Scientist: What is the target, and where is its site?

Colleague: It is a SpoIIAA family protein from Saccharospirillaceae. The site spans helices and neighboring loops, mixing hydrophobic, polar and charged side chains.

Scientist: The target sequence is: MAKGDIALKLPERFDFNHYQTFTDDYQKALGNGSVTRLVLDFSTVVYLDSSAIGMINMMYKKAKDANKTVCIRGAKGVAYDLLKLANIQKLIPME

The starting 93-residue minibinder is: MSLSSSERSFIRLRLNVLFFRLFIYFEKYGVSDKTIIRFMKKQSRALRNLDKIEDVIEFLEELYEEVEDNPELRKKIKEVIEKLKEIKKELNQ

This is the structural model for those sequences.
């Protein structure tokens, strides 16, 4: 685990129902001076829709404003395909 | 409804693509976070319950009138509205 990383584990079904929880989580991470990179953990995600991509994009903008980086880890199946279709890798590396 | 489960799944895929494409334009033209959050809520509800597509159409029709000074954004919003109306007709067949 790299120093300065914080992992945000995403739920199995990631959509707008998780907007508040996701927003609270990344805002807490962005306010932490010890954090330099947010790691979005997709390892358990089996469902993802366009609203979730929108939420990730909003988080990315806030992270950029806070001079912190973001990466995606563990995306697979349909979730991976949708992220690739959305070209999210142009903004957020998919590891 | 006469549509199969696979037909409804394909409609959801088409909706996801339309909604994501529109997000790109919202970002490009600086649509407010408040408006983007409202859009995310309505689209997610429509993806769970396809009967709620009308709510997305109404939201976009309202936004279309609010962005009078941005012809490229207006054009894209109108294109998405028309495609959503076509999908709504498919659902009622």
């Amino acid at each position: 685990m790299a120093k300065g990383d914080i992992a945000l584990k995403l739920p199995e079904r990631f959509d707008f129902n998780h907007y508040q929880t996701f927003t609270d989580d990344y805002q807490k991470a962005l306010g932490n001076g010890s954090v330099t990179r947010l790691v979005l953990d997709f390892s358990t995600v089996v469902y993802l829709d366009s609203s979730a991509i929108g939420m990730i994009n909003m988080m990315y903008k806030k992270a950029k404003d806070a001079n912190k980086t973001v990466c995606i880890r563990g995306a697979k199946g349909v979730a991976y395909d949708l992220l690739k279709l959305a070209n999210i890798q142009k903004l957020i590396p998919m590891e | 409804m006469s549509l199969s489960s696979s037909e409804r799944s394909f409609i959801r895929l088409r909706l996801n693509v339309l909604f994501f494409r529109l997000f790109i334009y919202f970002e490009k033209y600086g649509v407010s976070d408040k408006t983007i959050i409202r859009f995310m809520k309505k689209q997610s509800r429509a993806l769970r319950n396809l009967d709620k597509i009308e709510d997305v159409i109404e939201f976009l029709e309202e936004l279309y009138e609010e962005v009078e000074d941005n012809p490229e954004l207006r054009k894209k919003i109108k294109e998405v509205i028309e495609k959503l109306k076509e999908i709504k007709k498919e659902l009622n067949q």

Colleague: The binder meets the site with its first two helices. All structures and binding effects here are computed, and none has been tested experimentally.

Scientist: What is your verdict on binder isoleucine 37 to valine: help, hindrance or neither?

Colleague: Neither, by prediction, so the starting design remains the incumbent. The smaller valine in helix 2 still reaches the target's Phe16, Tyr19 and Met58.

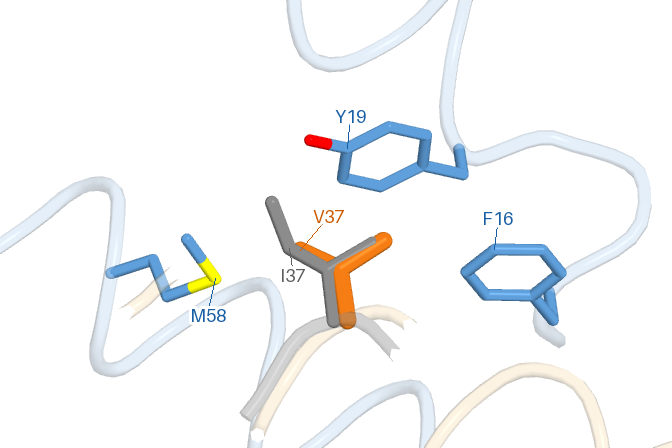
Isoleucine 37 to valine beside target Phe16, Tyr19 and Met58, with the old side chain gray, the new one orange and target residues blue. Only one of the repeated predictions is pictured each time, with dashes for its possible hydrogen bonds; the discussion ignores those that don't recur across predictions.

Scientist: If serine 44 in helix 2 became histidine, would binding suffer?

Colleague: Yes, predicted binding suffers. Serine hydrogen-bonds to target Asp49 and Ser51. The bulkier histidine instead rests against Asp15 and Phe16, and binder Arg48 loses its salt bridge to Asp15.

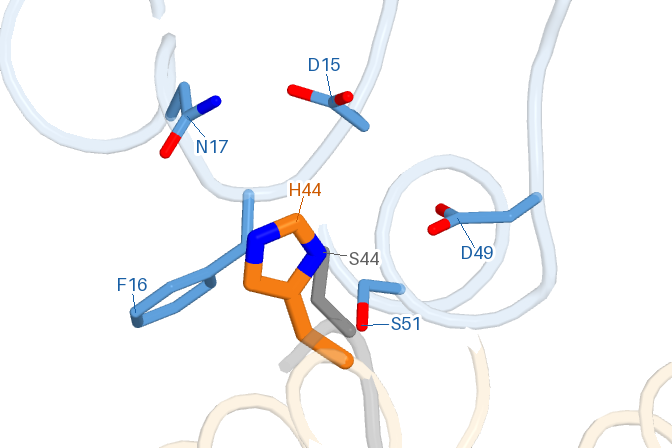
Serine 44 to histidine near target Asp15, Phe16, Asp49 and Ser51.

Scientist: Assume lysine 41 to valine and glutamine 43 to serine, both in helix 2. Is binding predicted to drop?

Colleague: Yes, sharply. Valine keeps lysine's contact with target Phe16, while serine loses glutamine's hydrogen bonds to target Ser50 and the Ser51 backbone. This variant cannot separate the mutations' effects.

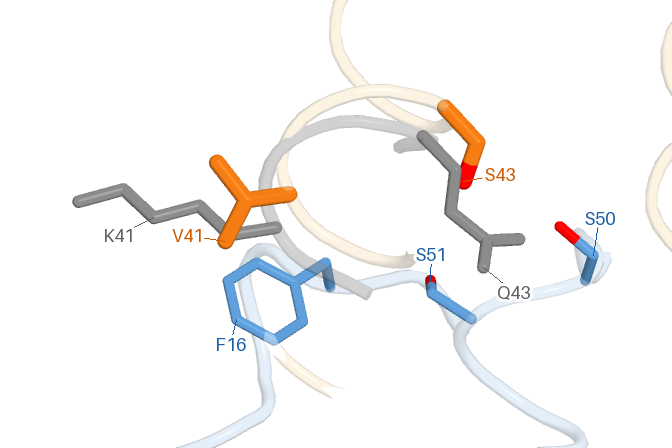
Lysine 41 to valine and glutamine 43 to serine near target Phe16, Ser50 and Ser51.

Scientist: Would you keep or drop isoleucine 37 to glutamine?

Colleague: Keep it; predicted binding improves, making this the incumbent. Glutamine gives up contact with target Phe16 and Met58 but hydrogen-bonds to Tyr19. An amide may suit that partly polar neighbor better than isoleucine or valine does.

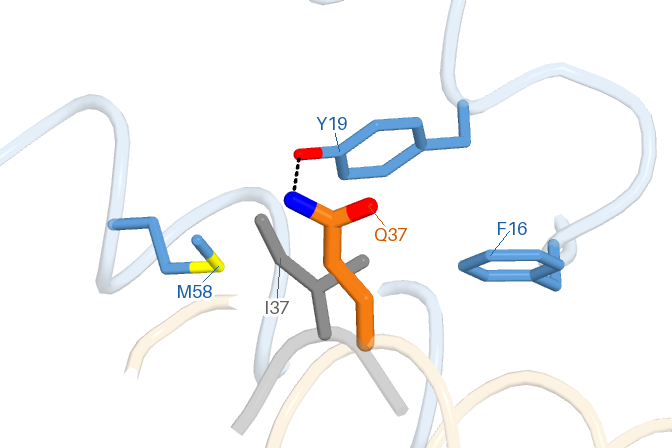
Isoleucine 37 to glutamine near target Phe16, Tyr19 and Met58.

Scientist: Do leucine 13 to asparagine and arginine 48 to isoleucine together help or hinder?

Colleague: They are a large predicted hindrance. Leucine in helix 1 lies against target Leu85, whereas asparagine finds no stable partner. Arginine in helix 2 only grazes target Asp15 and Asn17 here, and isoleucine grazes just Asn17. Either mutation could contribute.

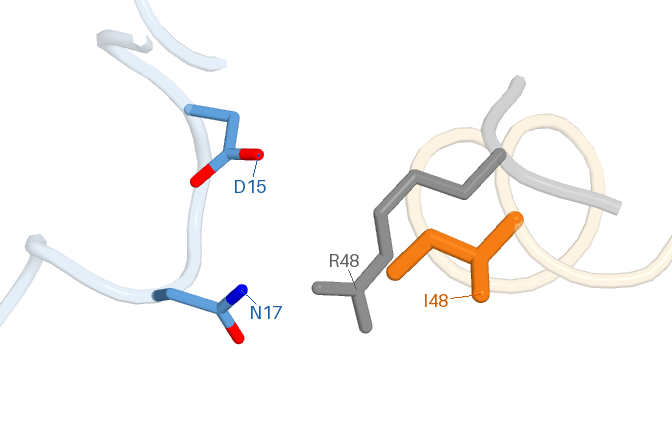
Arginine 48 to isoleucine near target Asp15 and Asn17.

Scientist: Would binding suffer with leucine 13 to methionine alone?

Colleague: Yes, greatly, in the model. Methionine also fails to hold target Leu85. Since it too is hydrophobic, leucine's branched shape probably matters.

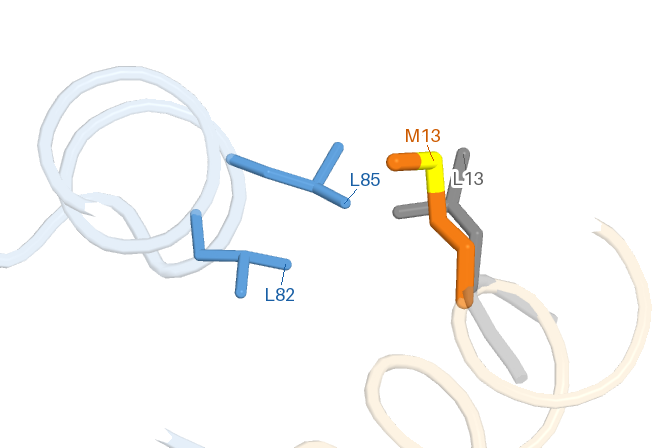
Leucine 13 to methionine near target Leu82 and Leu85.

Scientist: Suppose leucine 47 in helix 2 becomes histidine. Does predicted binding fall?

Colleague: Yes, steeply. Histidine retains leucine's contact with target Asp49 and adds a hydrogen bond to Tyr47. However, binder Asn16 loses packing against target Ser50 and Leu82, so the local gain may disturb the wider fit.

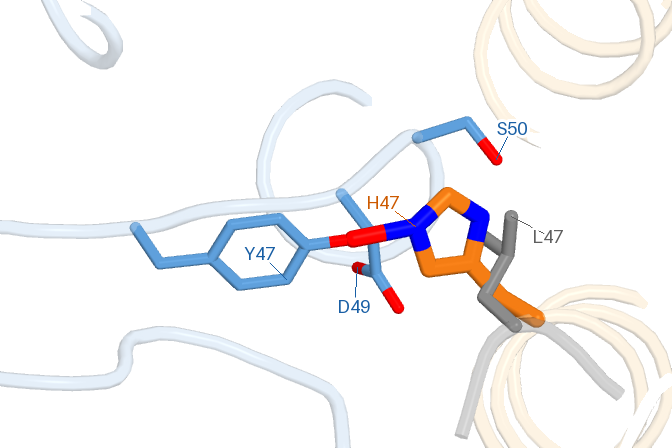
Leucine 47 to histidine near target Tyr47, Asp49 and Ser50.

Scientist: Keep or drop glutamate 27 to aspartate, in helix 1?

Colleague: Drop it; predicted binding is far weaker. The salt bridge to target Lys61 survives, but the shorter side chain no longer nestles against that lysine. Charge alone seems insufficient.

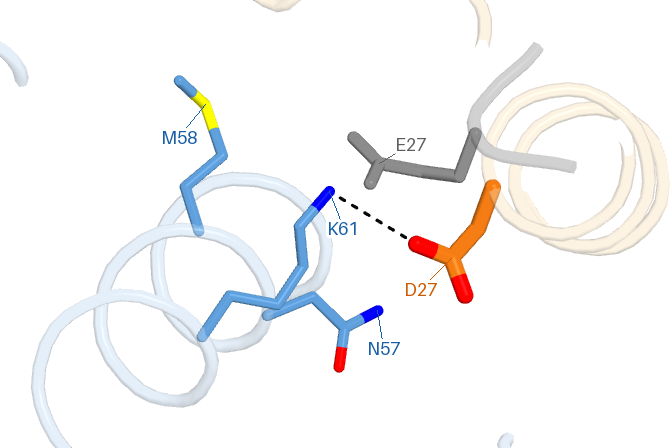
Glutamate 27 to aspartate near target Asn57, Met58 and Lys61.

Scientist: And your verdict on glutamate 27 to glutamine?

Colleague: A major hindrance, by prediction. Glutamine has the length without the charge, loses target Lys61 and only brushes Asn57. Together, these variants suggest that both reach and negative charge matter.

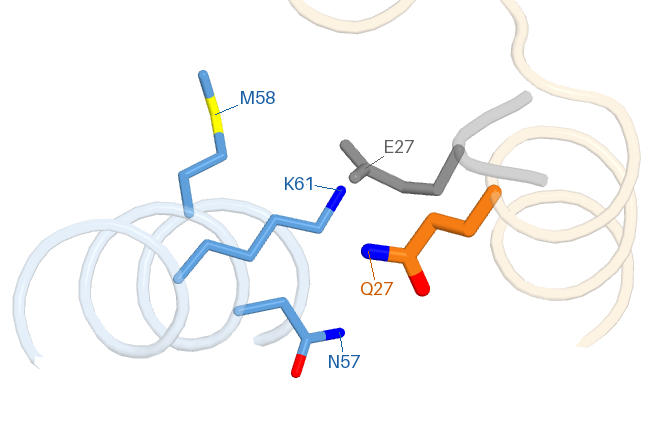
Glutamate 27 to glutamine near target Asn57, Met58 and Lys61.

Scientist: With phenylalanine 19 to tryptophan and glutamine 43 to glutamate, would binding suffer?

Colleague: Yes, it is expected to suffer badly. Tryptophan in helix 1 presses against target Ser50, which phenylalanine only skims, and glutamate still hydrogen-bonds to Ser50 and Ser51. Binder Asn16 and Phe23 lose some packing, but neither mutation can be singled out.

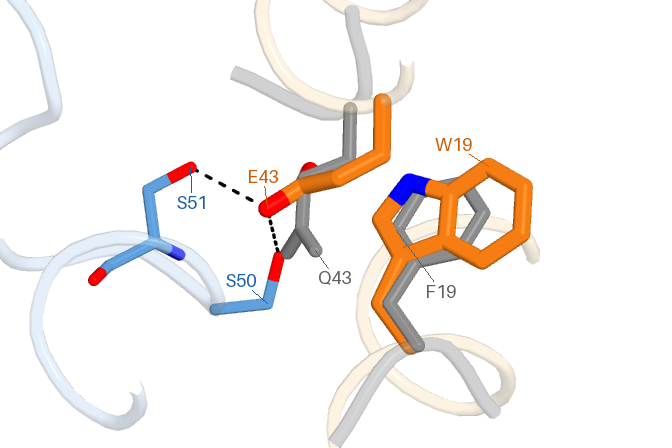
Phenylalanine 19 to tryptophan and glutamine 43 to glutamate near target Ser50 and Ser51.

Scientist: Assume methionine 40 to leucine in helix 2. Is binding predicted to drop?

Colleague: No, it is predicted to rise, and this becomes the incumbent. Leucine keeps target Phe16, Ser51 and Gly54 while releasing Met55 and Met58. The contacts don't explain the gain, though a less flexible side chain may settle more easily.

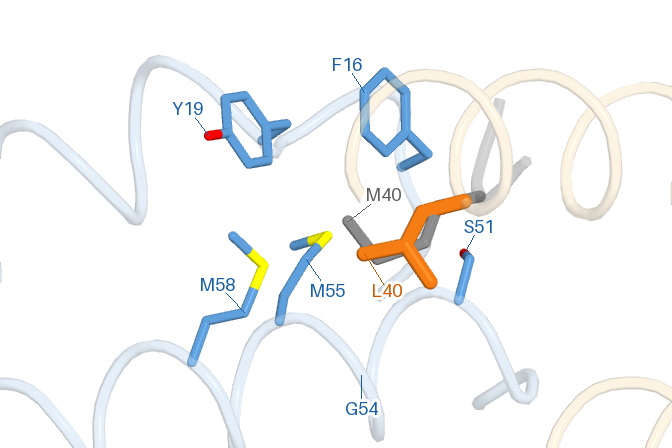
Methionine 40 to leucine near target Phe16, Ser51, Gly54, Met55 and Met58.

Scientist: On this incumbent, would you keep serine 44 to histidine?

Colleague: Drop it; predicted binding falls heavily. Serine here hydrogen-bonds to target Asp49, Ser51 and the Phe16 backbone. Histidine again trades such bonds for contact with Asp15 and Phe16, suggesting that this spot needs a small polar group.

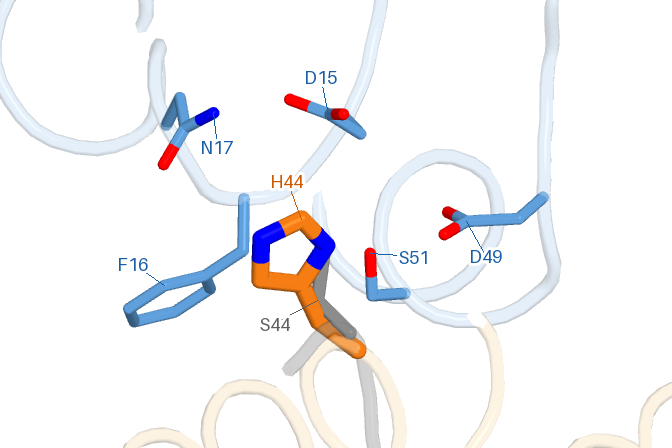
Serine 44 to histidine near target Asp15, Phe16, Asp49 and Ser51.

Scientist: How do you judge phenylalanine 20 to tyrosine with isoleucine 24 to leucine, both in helix 1?

Colleague: A predicted help, giving a new incumbent. Tyrosine preserves the ring's contact with target Ile53 and Ala86 and adds a hydrogen bond to Asn57. Leucine brushes Asn57, where isoleucine has no lasting contact. The new bond is a plausible cause, but the credit belongs to the pair.

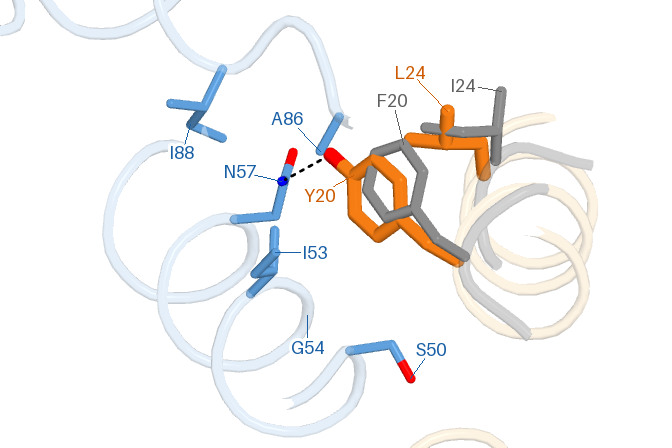
Phenylalanine 20 to tyrosine and isoleucine 24 to leucine near target Ile53, Asn57 and Ala86.

Scientist: If lysine 41 became isoleucine, would binding suffer?

Colleague: Yes, severely, as modeled. Both touch target Phe16, while binder Gln37 loses that ring and regains a hydrogen bond to Tyr19. The contacts leave the cause unclear. Isoleucine and the earlier valine both lack charge and branch near the backbone, which may suit this helix position poorly.

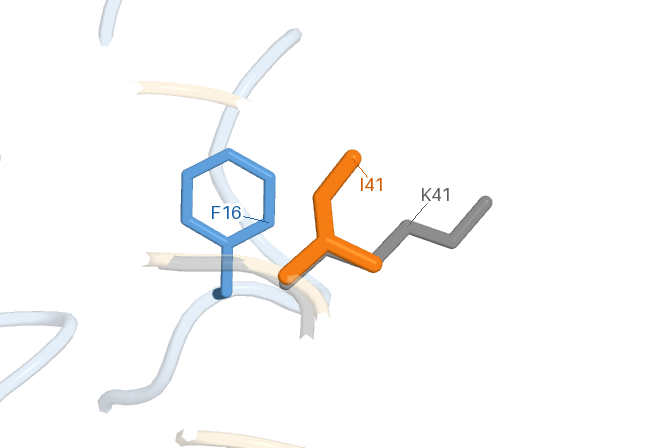
Lysine 41 to isoleucine beside target Phe16.

Scientist: Assume glutamine 43 to threonine. Does predicted binding decline?

Colleague: No, it stays about level, and the incumbent stands. Threonine loses the hydrogen bonds to target Ser50 and Ser51, so they appear dispensable here. That cautions against blaming their loss for the earlier valine and serine result.

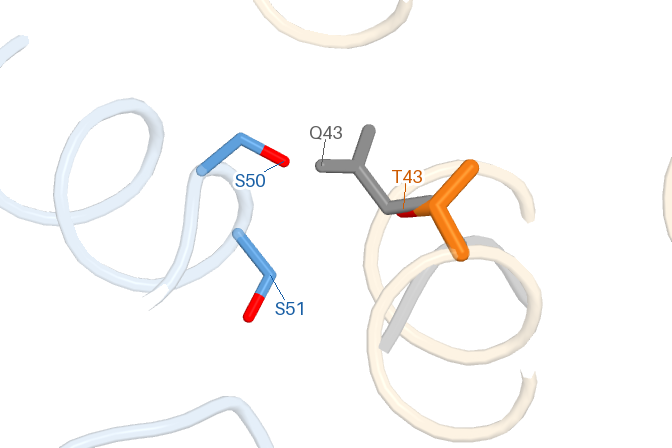
Glutamine 43 to threonine near target Ser50 and Ser51.

Scientist: Keep or drop phenylalanine 19 to arginine?

Colleague: Drop it; the prediction is far worse. Phenylalanine only skims target Ser50, and the arginine variant yields no reliable bound arrangement, so contacts cannot explain the result.

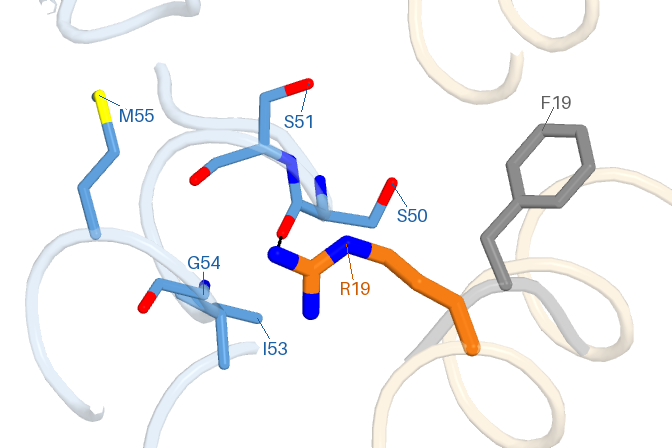
Phenylalanine 19 to arginine near target Ser50, Ser51 and Ile53.

Scientist: Which design is best overall?

Colleague: The one carrying Tyr20, Leu24, Gln37 and Leu40. It is predicted to bind far better than the start, with a confidently modeled interface.

Its sequence is: MSLSSSERSFIRLRLNVLFYRLFLYFEKYGVSDKTIQRFLKKQSRALRNLDKIEDVIEFLEELYEEVEDNPELRKKIKEVIEKLKEIKKELNQ

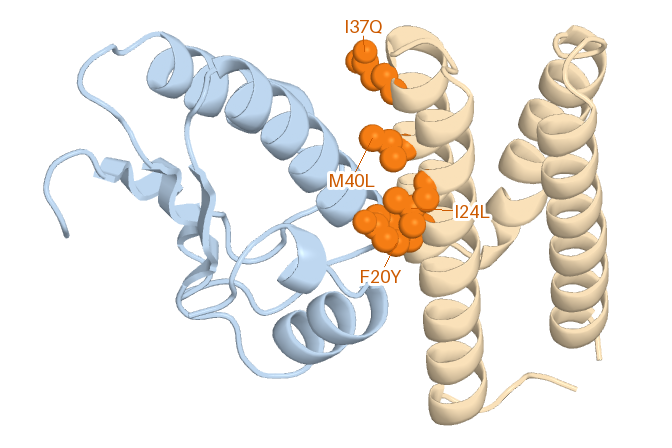
The final complex, with the target pale blue, the binder pale orange and side chains that differ from the start as orange spheres.

Scientist: So what does this target want from a binder?

Colleague: In helix 1, the predictions favor Leu13 against target Leu85, an aromatic ring at 20 over Ile53 and Ala86 whose hydroxyl can reach Asn57, and a long acidic side chain at 27 for Lys61. Binder Asn16, Val17 and Phe23 also make contacts, though no variant probes them.

In helix 2, they favor Gln37 beside target Tyr19, although its hydrogen bond is absent from the final model, and Leu40 and Lys41 against Phe16. Small, polar Ser44 bonds to target Asp49, Ser51 and the Phe16 backbone, with Leu47 alongside Asp49. Position 43 tolerates threonine.

They disfavor histidine at 44 or 47, methionine at 13, arginine at 19, isoleucine at 41, and shortening or neutralizing Glu27. An added hydrogen bond is no guarantee of better predicted binding, particularly when packing is lost elsewhere.